# Editing a nanobody against a Devosia polyketide cyclase

The site on this polyketide cyclase from Devosia posed a problem of mixed chemistry. Tryptophan, phenylalanines and methionines lay among glutamates, arginines and an aspartate, so a binder had to cover greasy surface while leaving the charges satisfied. All structures and binding outcomes here were computed, not measured.

Target sequence: MLEPHAIETYIDKPVTEVYRFLASPWNYPRWAAINAATFRQIGPLEWAGDTEFGPRIVRFSPPNGEGILDHAVYKAGEEPVMMPLRVTVDGNRTLVTFVFYRRPGMDDEQLASALEWIRTDFTALKSLLEV

Starting nanobody: QVQLVESGGGSVQAGGSLRLSCAASGRISSSNPMAWFRQAPGKERENVAVIKGSDGTAYYAESVKGRFTISRDNAKNTVYLQMNSLKPEDTAVYYCAAEGYDYFTTGDGWIYAYWGQGTQVTVSS

Predicted structure:
């Protein structure tokens, strides 16, 4: 079982507003590193687009009332990578929680660097949503 | 956005020295591996030197070991390539590159995603 690491970000907005924004695939390029000009729907929950790391397919969670924003990301022909993402109420604000699992063979320095990289993405997300 | 801006290129006679600089902006920090690549006319781009991690561990292509030194100034967010004992074979466009982390993979996600526009180095005999 791979070691889990939670990355948490508080957004000073109501959870319903944060969920609505993050759940829409049309908003995904605004907060994920995917090229908006290439991002297009290819199935009921599947969208394709180009990233700085190559093309990806994203499978979104269906709309729900549970704050579930899990999505799977994959290259064509490879196994999906799950992005466990949730929003929950924290008083008058929203807690966004992402779980990153240590990859096989990743030492502690590589893990710390990866977590720092990901935290920067969530700091940027916070800034985007609090405008 | 990440931007990488190279400087310090130019023309030099064989045996001379040049120091290349790469100023990084955006999310690149001392924990991100950075590297120098070069591409001579008609050849494939090749890795020249890499600086990794907070400890500054450096790796070099065999063809430049003992002549080139990569270093990092974390306060300036700048990486350097000191090139000594230059040879005509070192003539190339030199590119600065930085890794980003692709966490959409279960394997090694560190990929050179960010590149400068390059700086020309010309070594005449």
């Amino acid at each position: 079982m791979l070691e889990p690491h939670a990355i948490e970000t508080y957004i000073d907005k109501p959870v319903t507003e944060v969920y609505r924004f993050l759940a829409s695939p049309w908003n995904y390029p605004r907060w994920a590193a995917i090229n908006a000009a290439t991002f297009r729907q290819i199935g009921p929950l599947e969208w394709a687009g180009d990233t700085e790391f190559g093309p990806r397919i994203v499978r979104f969670s269906p709309p729900n009332g549970e704050g579930i924003l899990d999505h799977a990301v994959y290259k064509a022909g490879e196994e999906p990578v799950m992005m466990p993402l949730r929003v929950t109420v924290d008083g008058n604000r929203t807690l966004v929680t992402f779980v990153f699992y240590r990859r096989p063979g990743m030492d502690d320095e590589q893990l710390a660097s990866a977590l720092e990289w990901i935290r920067t993405d969530f700091t940027a997300l916070k800034s985007l949503l609090e405008v | 956005q990440v931007q990488l801006v190279e400087s310090g290129g130019g023309s030099v006679q064989a045996g001379g020295s040049l120091r290349l600089s790469c100023a990084a902006s955006g999310r690149i920090s001392s924990s991100n591996p950075m590297a120098w690549f070069r591409q001579a006319p008609g050849k494939e781009r090749e890795n020249v030197a890499v600086i990794k991690g907070s400890d500054g561990t450096a790796y070099y292509a065999e063809s430049v070991k003992g002549r080139f030194t990569i270093s990092r100034d974390n306060a300036k967010n700048t990486v350097y390539l000191q090139m000594n004992s230059l040879k005509p074979e070192d003539t190339a466009v030199y590119y600065c590159a930085a890794e980003g982390y692709d966490y959409f993979t279960t394997g090694d996600g560190w990929i050179y995603a960010y590149w400068g526009q390059g700086t020309q180095v010309t070594v005449s005999s």

Numbering ran sequentially along each chain, with no antibody scheme. Every edit was made in the binder, and each candidate was compared with the baseline, the best design up to that point.

## 1. Candidate T106V

T106, in CDR3, only grazed target V81, R103 and P104. My guess from the modeling was that T106V greatly weakened binding. No reliable complex emerged, and the edit was dropped. Valine replaces a hydroxyl with a methyl, but such faint contacts did not explain so large a loss.

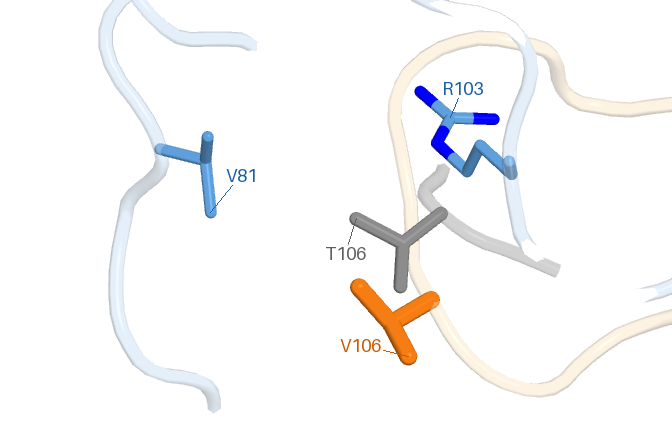
T106V beside target V81 and R103, with the old side chain gray, the new one orange and target residues blue. In every panel, a dashed line is a polar contact in that particular model; a bond that most other predictions lack is treated as absent in the text.

## 2. Candidate S29T, G53N, Y114V

S29 in CDR1 and G53 in CDR2 had no consistent contacts, while Y114 in CDR3 hydrogen-bonded to target E52 and lay against E52 and W117. Modeling suggested that, upon these edits, the binder lost much of its affinity. It could not be placed with confidence, and the baseline stood. Valine lacks tyrosine's ring and hydroxyl, a plausible cause, though the three edits were not separated.

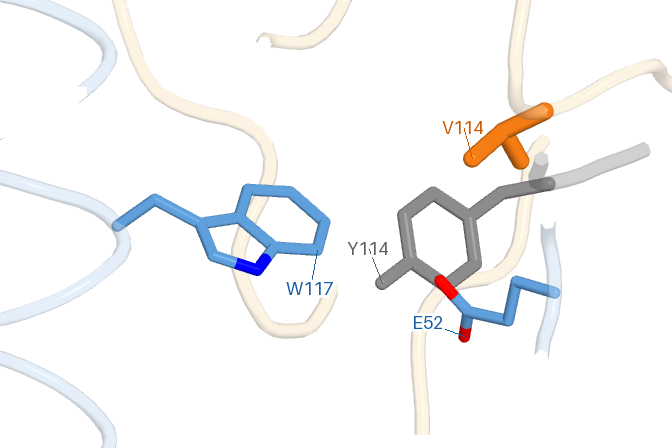
Y114V with target E52 and W117.

## 3. Candidate T105N

T105, in CDR3, made a backbone hydrogen bond with target R103. With T105N engineered in, the target was predicted to find the binder a far looser partner. No dependable pose was found, and threonine stayed. A backbone bond could in principle survive the edit, so threonine's branched side chain may have mattered for loop shape.

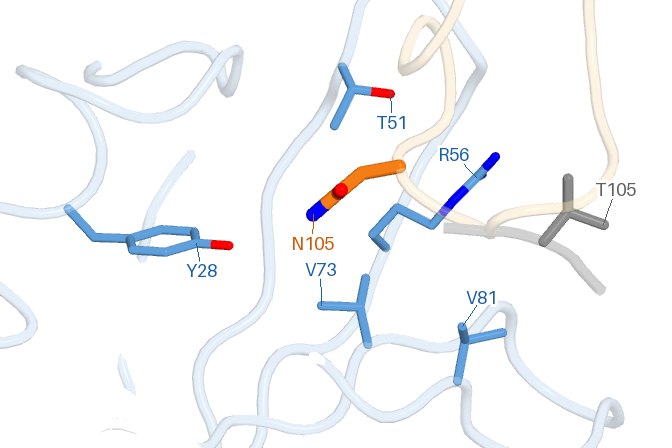
T105N laid onto the baseline pose, with target Y28, T51, R56, V73 and V81.

## 4. Candidate Y103R

Y103, in CDR3, nestled among target M83, F98, F100, W117 and I118, with a hydrogen bond to D121 and a backbone bond to target R103. Entry note: the Y103R variant was computed to bind far less tightly than the baseline. It had no credible pose and was set aside. Although arginine could in theory pair with target D121, this largely hydrophobic patch probably suited a neutral ring much better.

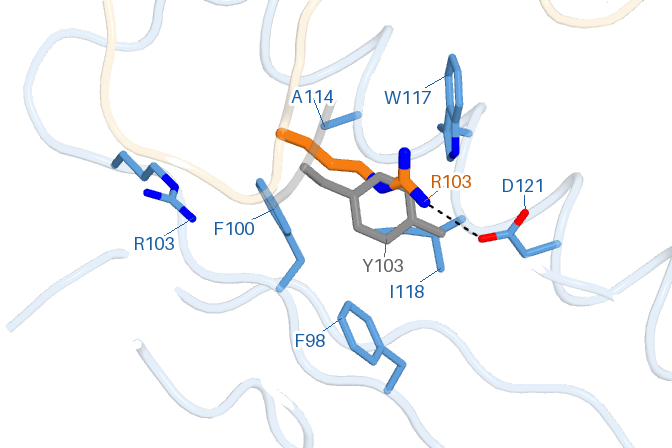
Binder Y103R among target F98, F100, R103, W117, I118 and D121.

## 5. Candidate S54K, E99F, Y114K

S54 in CDR2 brushed target E109, and E99 in CDR3 brushed target W117, while Y114 engaged target E52 and W117. My reading of the prediction was that these edits sharply weakened binding. The complex was too uncertain to interpret, and none was kept. Losing the Y114 ring was again a suspect, but the other edits could have contributed.

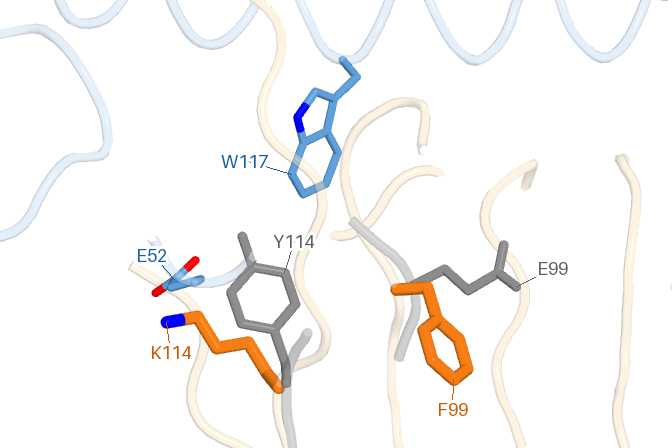
E99F and Y114K laid onto the baseline pose, with target E52 and W117.

## 6. Candidate Y101R

Y101, in CDR3, rested against target F100, M106, A114 and W117 and formed a backbone hydrogen bond with W117. Modeling suggested a large loss of affinity upon Y101R. No trustworthy pose remained, so tyrosine was retained. A charged side chain was probably costly to bury among these nonpolar neighbors.

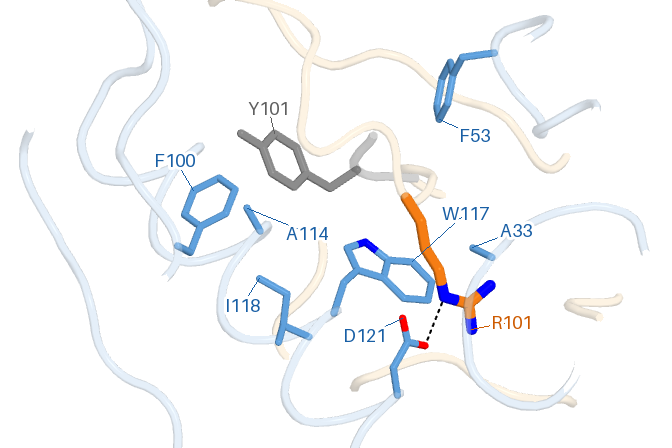
Y101R with target F53, F100, A114, W117, I118 and D121.

## 7. Candidate Y101S

Y101S put a small, neutral residue where the same ring had met target F100, M106, A114 and W117. The target was expected to find this binder a much looser partner. Its placement was unreliable, and the baseline held. Since serine added no charge, the missing ring was the simplest explanation common to both edits in this binding arrangement.

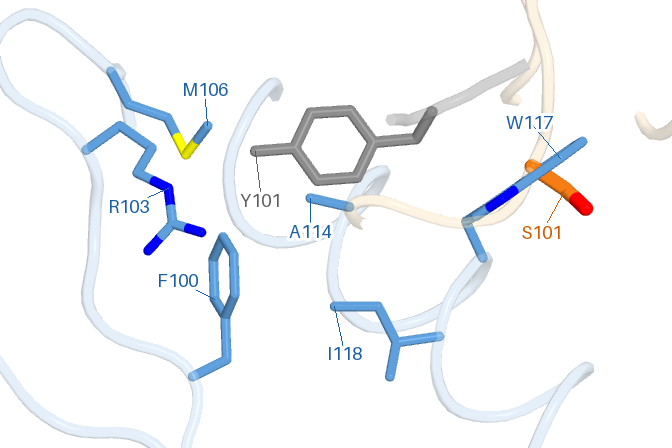
Y101S laid onto the baseline pose, with target F100, M106, A114 and W117.

## 8. Candidate R27E

R27, in CDR1, formed a salt bridge with target D121, hydrogen-bonded to the W117 backbone and leaned on W117 and T120. Entry note: the R27E variant was predicted to bind much less tightly than the baseline. It gave no convincing complex and was discarded. In the original pose, glutamate would likely have turned attraction to target D121 into repulsion.

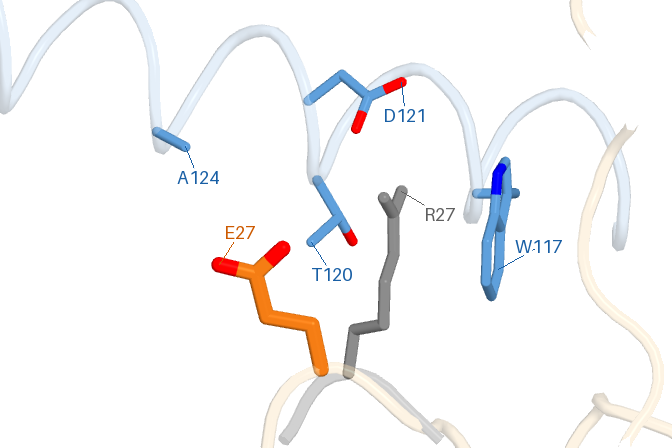
R27E laid onto the baseline pose, with target W117, T120, D121 and A124.

## 9. Candidate R27G, S54D, Y101M

These edits replaced the arginine paired with target D121, the serine skimming target E109 and the tyrosine against target F100, M106, A114 and W117. My guess from the computation was that they left binding about unchanged. The binder, however, took a different pose, in which G27, D54 and M101 had no lasting target contacts. The tie therefore did not show that the original pose could spare R27 or Y101. The starting design remained the baseline.

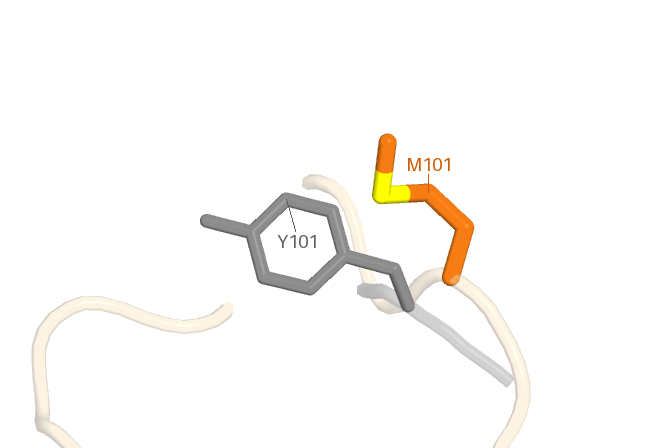
Y101M with the old binder laid onto the new pose and no target residue close enough to draw.

## 10. Candidate D55K

D55, in CDR2, made only glancing contact with target E109. Modeling suggested that, upon D55K, the binder gained affinity, and this became the baseline. K55 itself found no steady partner. Elsewhere, binder S31 gained a backbone hydrogen bond with target S113, while binder I28 and W110 lost their packing against target W117. Reversing a negative charge near a glutamate may have relieved repulsion without requiring a salt bridge.

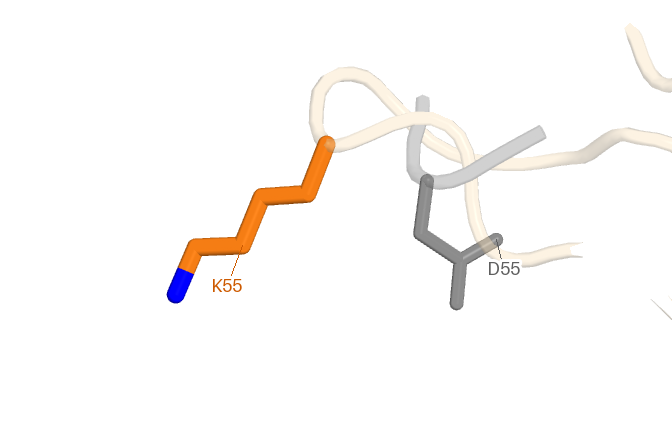
D55K, with no target residue close enough to draw.

## 11. Candidate S54R, F104Y, T106V

S54 lay just within reach of target E109. In CDR3, F104 pressed against target V73 and M83, and T106 grazed target V81, R103 and P104. With all three edits engineered in, the target was predicted to find the binder a tighter partner, and all were carried forward.

R54 formed a salt bridge with target E116. Y104 kept the old ring's contacts and added packing and a hydrogen bond with target H71, while V106 settled against target V81. Binder S31 also gained a hydrogen bond to E116, though Y101 lost contact with target M106 and Y103 with target M83.

Each new side chain had a chemically suitable partner, so none could take sole credit. T106V alone had been strongly unfavorable in candidate 1, suggesting that its effect depended on its surroundings or was outweighed here.

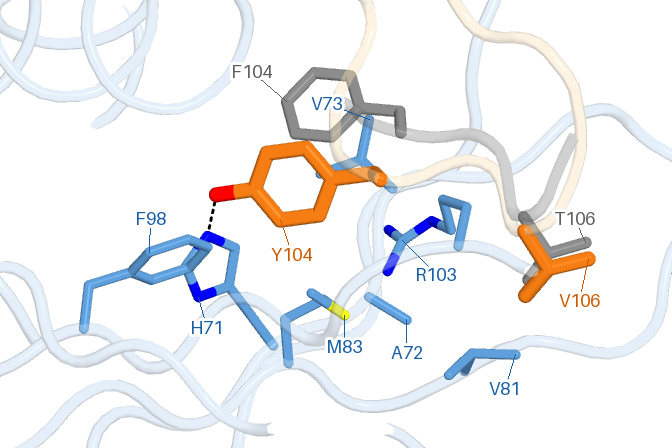
F104Y and T106V with target H71, A72, V73, V81 and M83.

## 12. Candidate N32L

N32, in CDR1, sat against target W117. Entry note: the N32L variant was modeled as binding less tightly than the baseline, and it was not kept. L32 still touched W117, and binder S29, Y101 and Y103 picked up target E116, M106 and M83, respectively. However, Y104 lost both interactions with target H71, and V106 left target V81. Leucine may have shifted the binder enough to cost these contacts elsewhere.

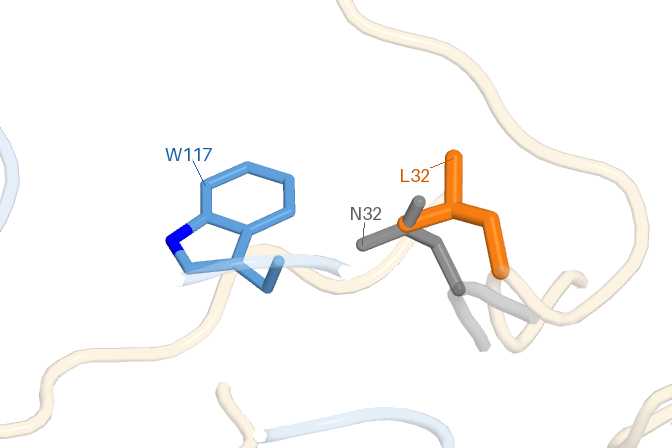
N32L beside target W117.

## 13. Candidate D102I, W110S, Y114Q

All three positions lay in CDR3. D102 touched target F53 and formed a salt bridge with R56, W110 rested on target S113, and Y114 engaged target E52 and W117. Modeling suggested a steep loss of affinity upon these edits. No pose could be trusted, and the baseline stood. Removing a charge pair and two aromatic side chains together was probably too much, though their shares were unresolved.

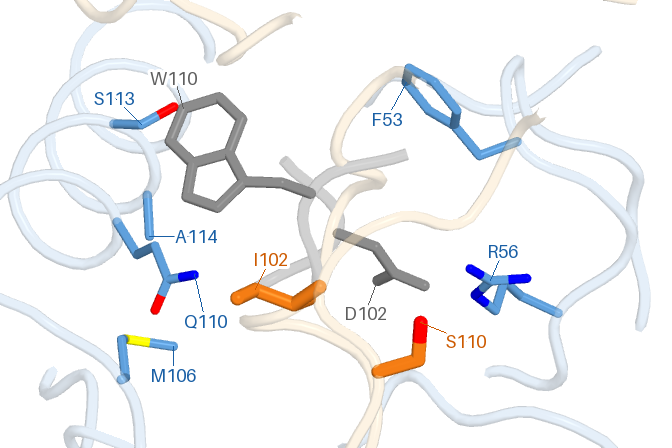
D102I and W110S with target F53, R56, M106, Q110, S113 and A114.

## 14. Candidate G53H

In the baseline, G53 of CDR2 made marginal contact with target E109. With G53H built in, the target was expected to find the binder a tighter partner, and the edit was adopted. H53 fitted against target E109, Q110 and S113 and hydrogen-bonded to S113. Binder R54 and K55 now also lay against E109, with K55 adding a backbone hydrogen bond. The polar ring appeared to fill unused space and seat CDR2 along the target helix.

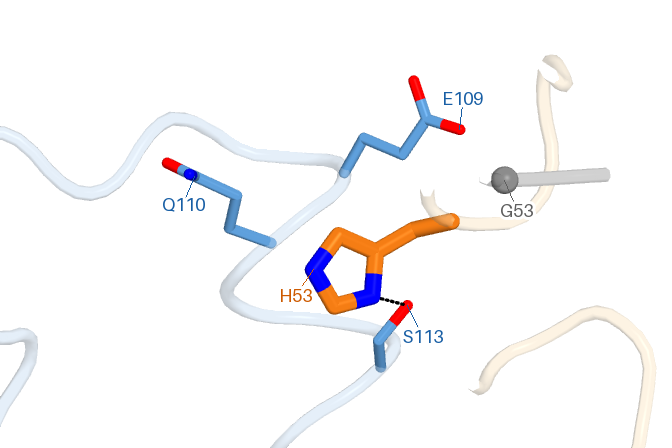
G53H with target E109, Q110 and S113.

## 15. Candidate G100A

G100, in CDR3, lightly touched target F53 and W117. My guess from the prediction was that G100A severely weakened binding. No reliable complex was obtained, and glycine stayed. Its sparse contacts did not explain the loss. There may have been no room for a methyl group, or the loop may have needed backbone angles that favor glycine.

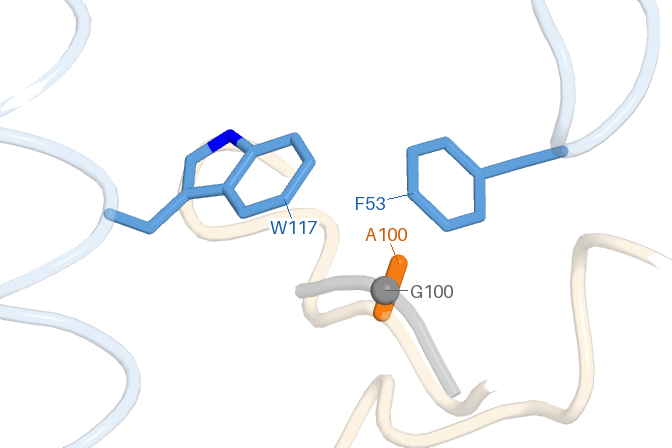
G100A with target F53 and W117.

## 16. Candidate D102I

Here D102, which touched target F53 and paired with R56, was edited alone. Entry note: the D102I variant was computed to bind far less tightly than the baseline, and it was rejected. I102 still met F53, but the salt bridge was gone. Binder R54 and Y103 lost packing with target E109 and D121, respectively, and Y104 lost its hydrogen bond to target H71, although Y101 regained target M106. Hydrophobic contact apparently could not replace the charge pair, which may also help explain candidate 13.

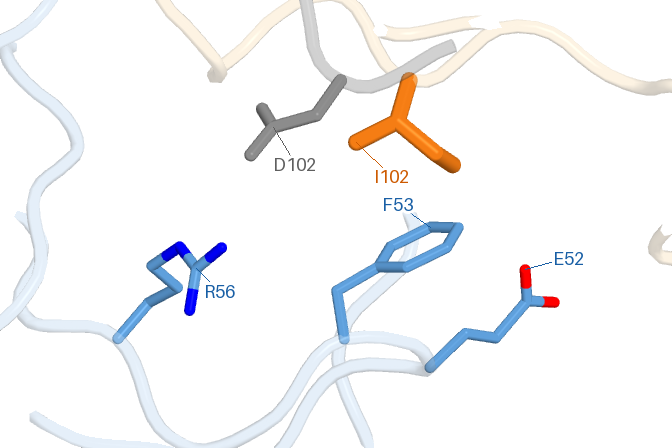
D102I with target E52, F53 and R56.

## The resulting design and what the target favored

The best design was candidate 14, carrying G53H, S54R, D55K, F104Y and T106V. It was predicted to bind far better than the start, with a confidently modeled interface.

Final sequence: QVQLVESGGGSVQAGGSLRLSCAASGRISSSNPMAWFRQAPGKERENVAVIKHRKGTAYYAESVKGRFTISRDNAKNTVYLQMNSLKPEDTAVYYCAAEGYDYYTVGDGWIYAYWGQGTQVTVSS

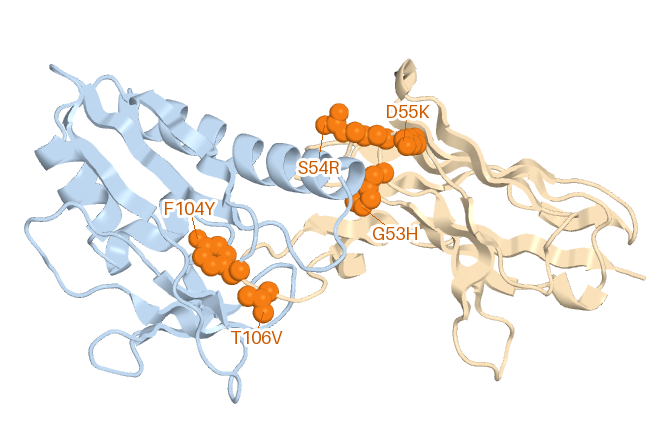
The final complex, with the target pale blue, the binder pale orange and side chains that differ from the start as orange spheres.

The predictions favored an aromatic CDR3 core, with binder Y101 and Y103 against target F100 and W117, and Y114 against target E52 and W117. They also favored matched charges, with binder R27 opposite target D121 and binder D102 opposite target R56.

Predicted gains came around that core. CDR2 did best with histidine at 53 and positive side chains at 54 and 55, near the helix bearing target E109 and E116. Binder Y104 and V106 suited target H71 and V81, though they and R54 were supported only as a group.

In this pose, the predictions argued against replacing the core tyrosines with small or charged residues, breaking either original salt bridge, enlarging binder G100, or placing asparagine at binder position 105 or leucine at 32. Light contact alone did not mark a position as safe to edit.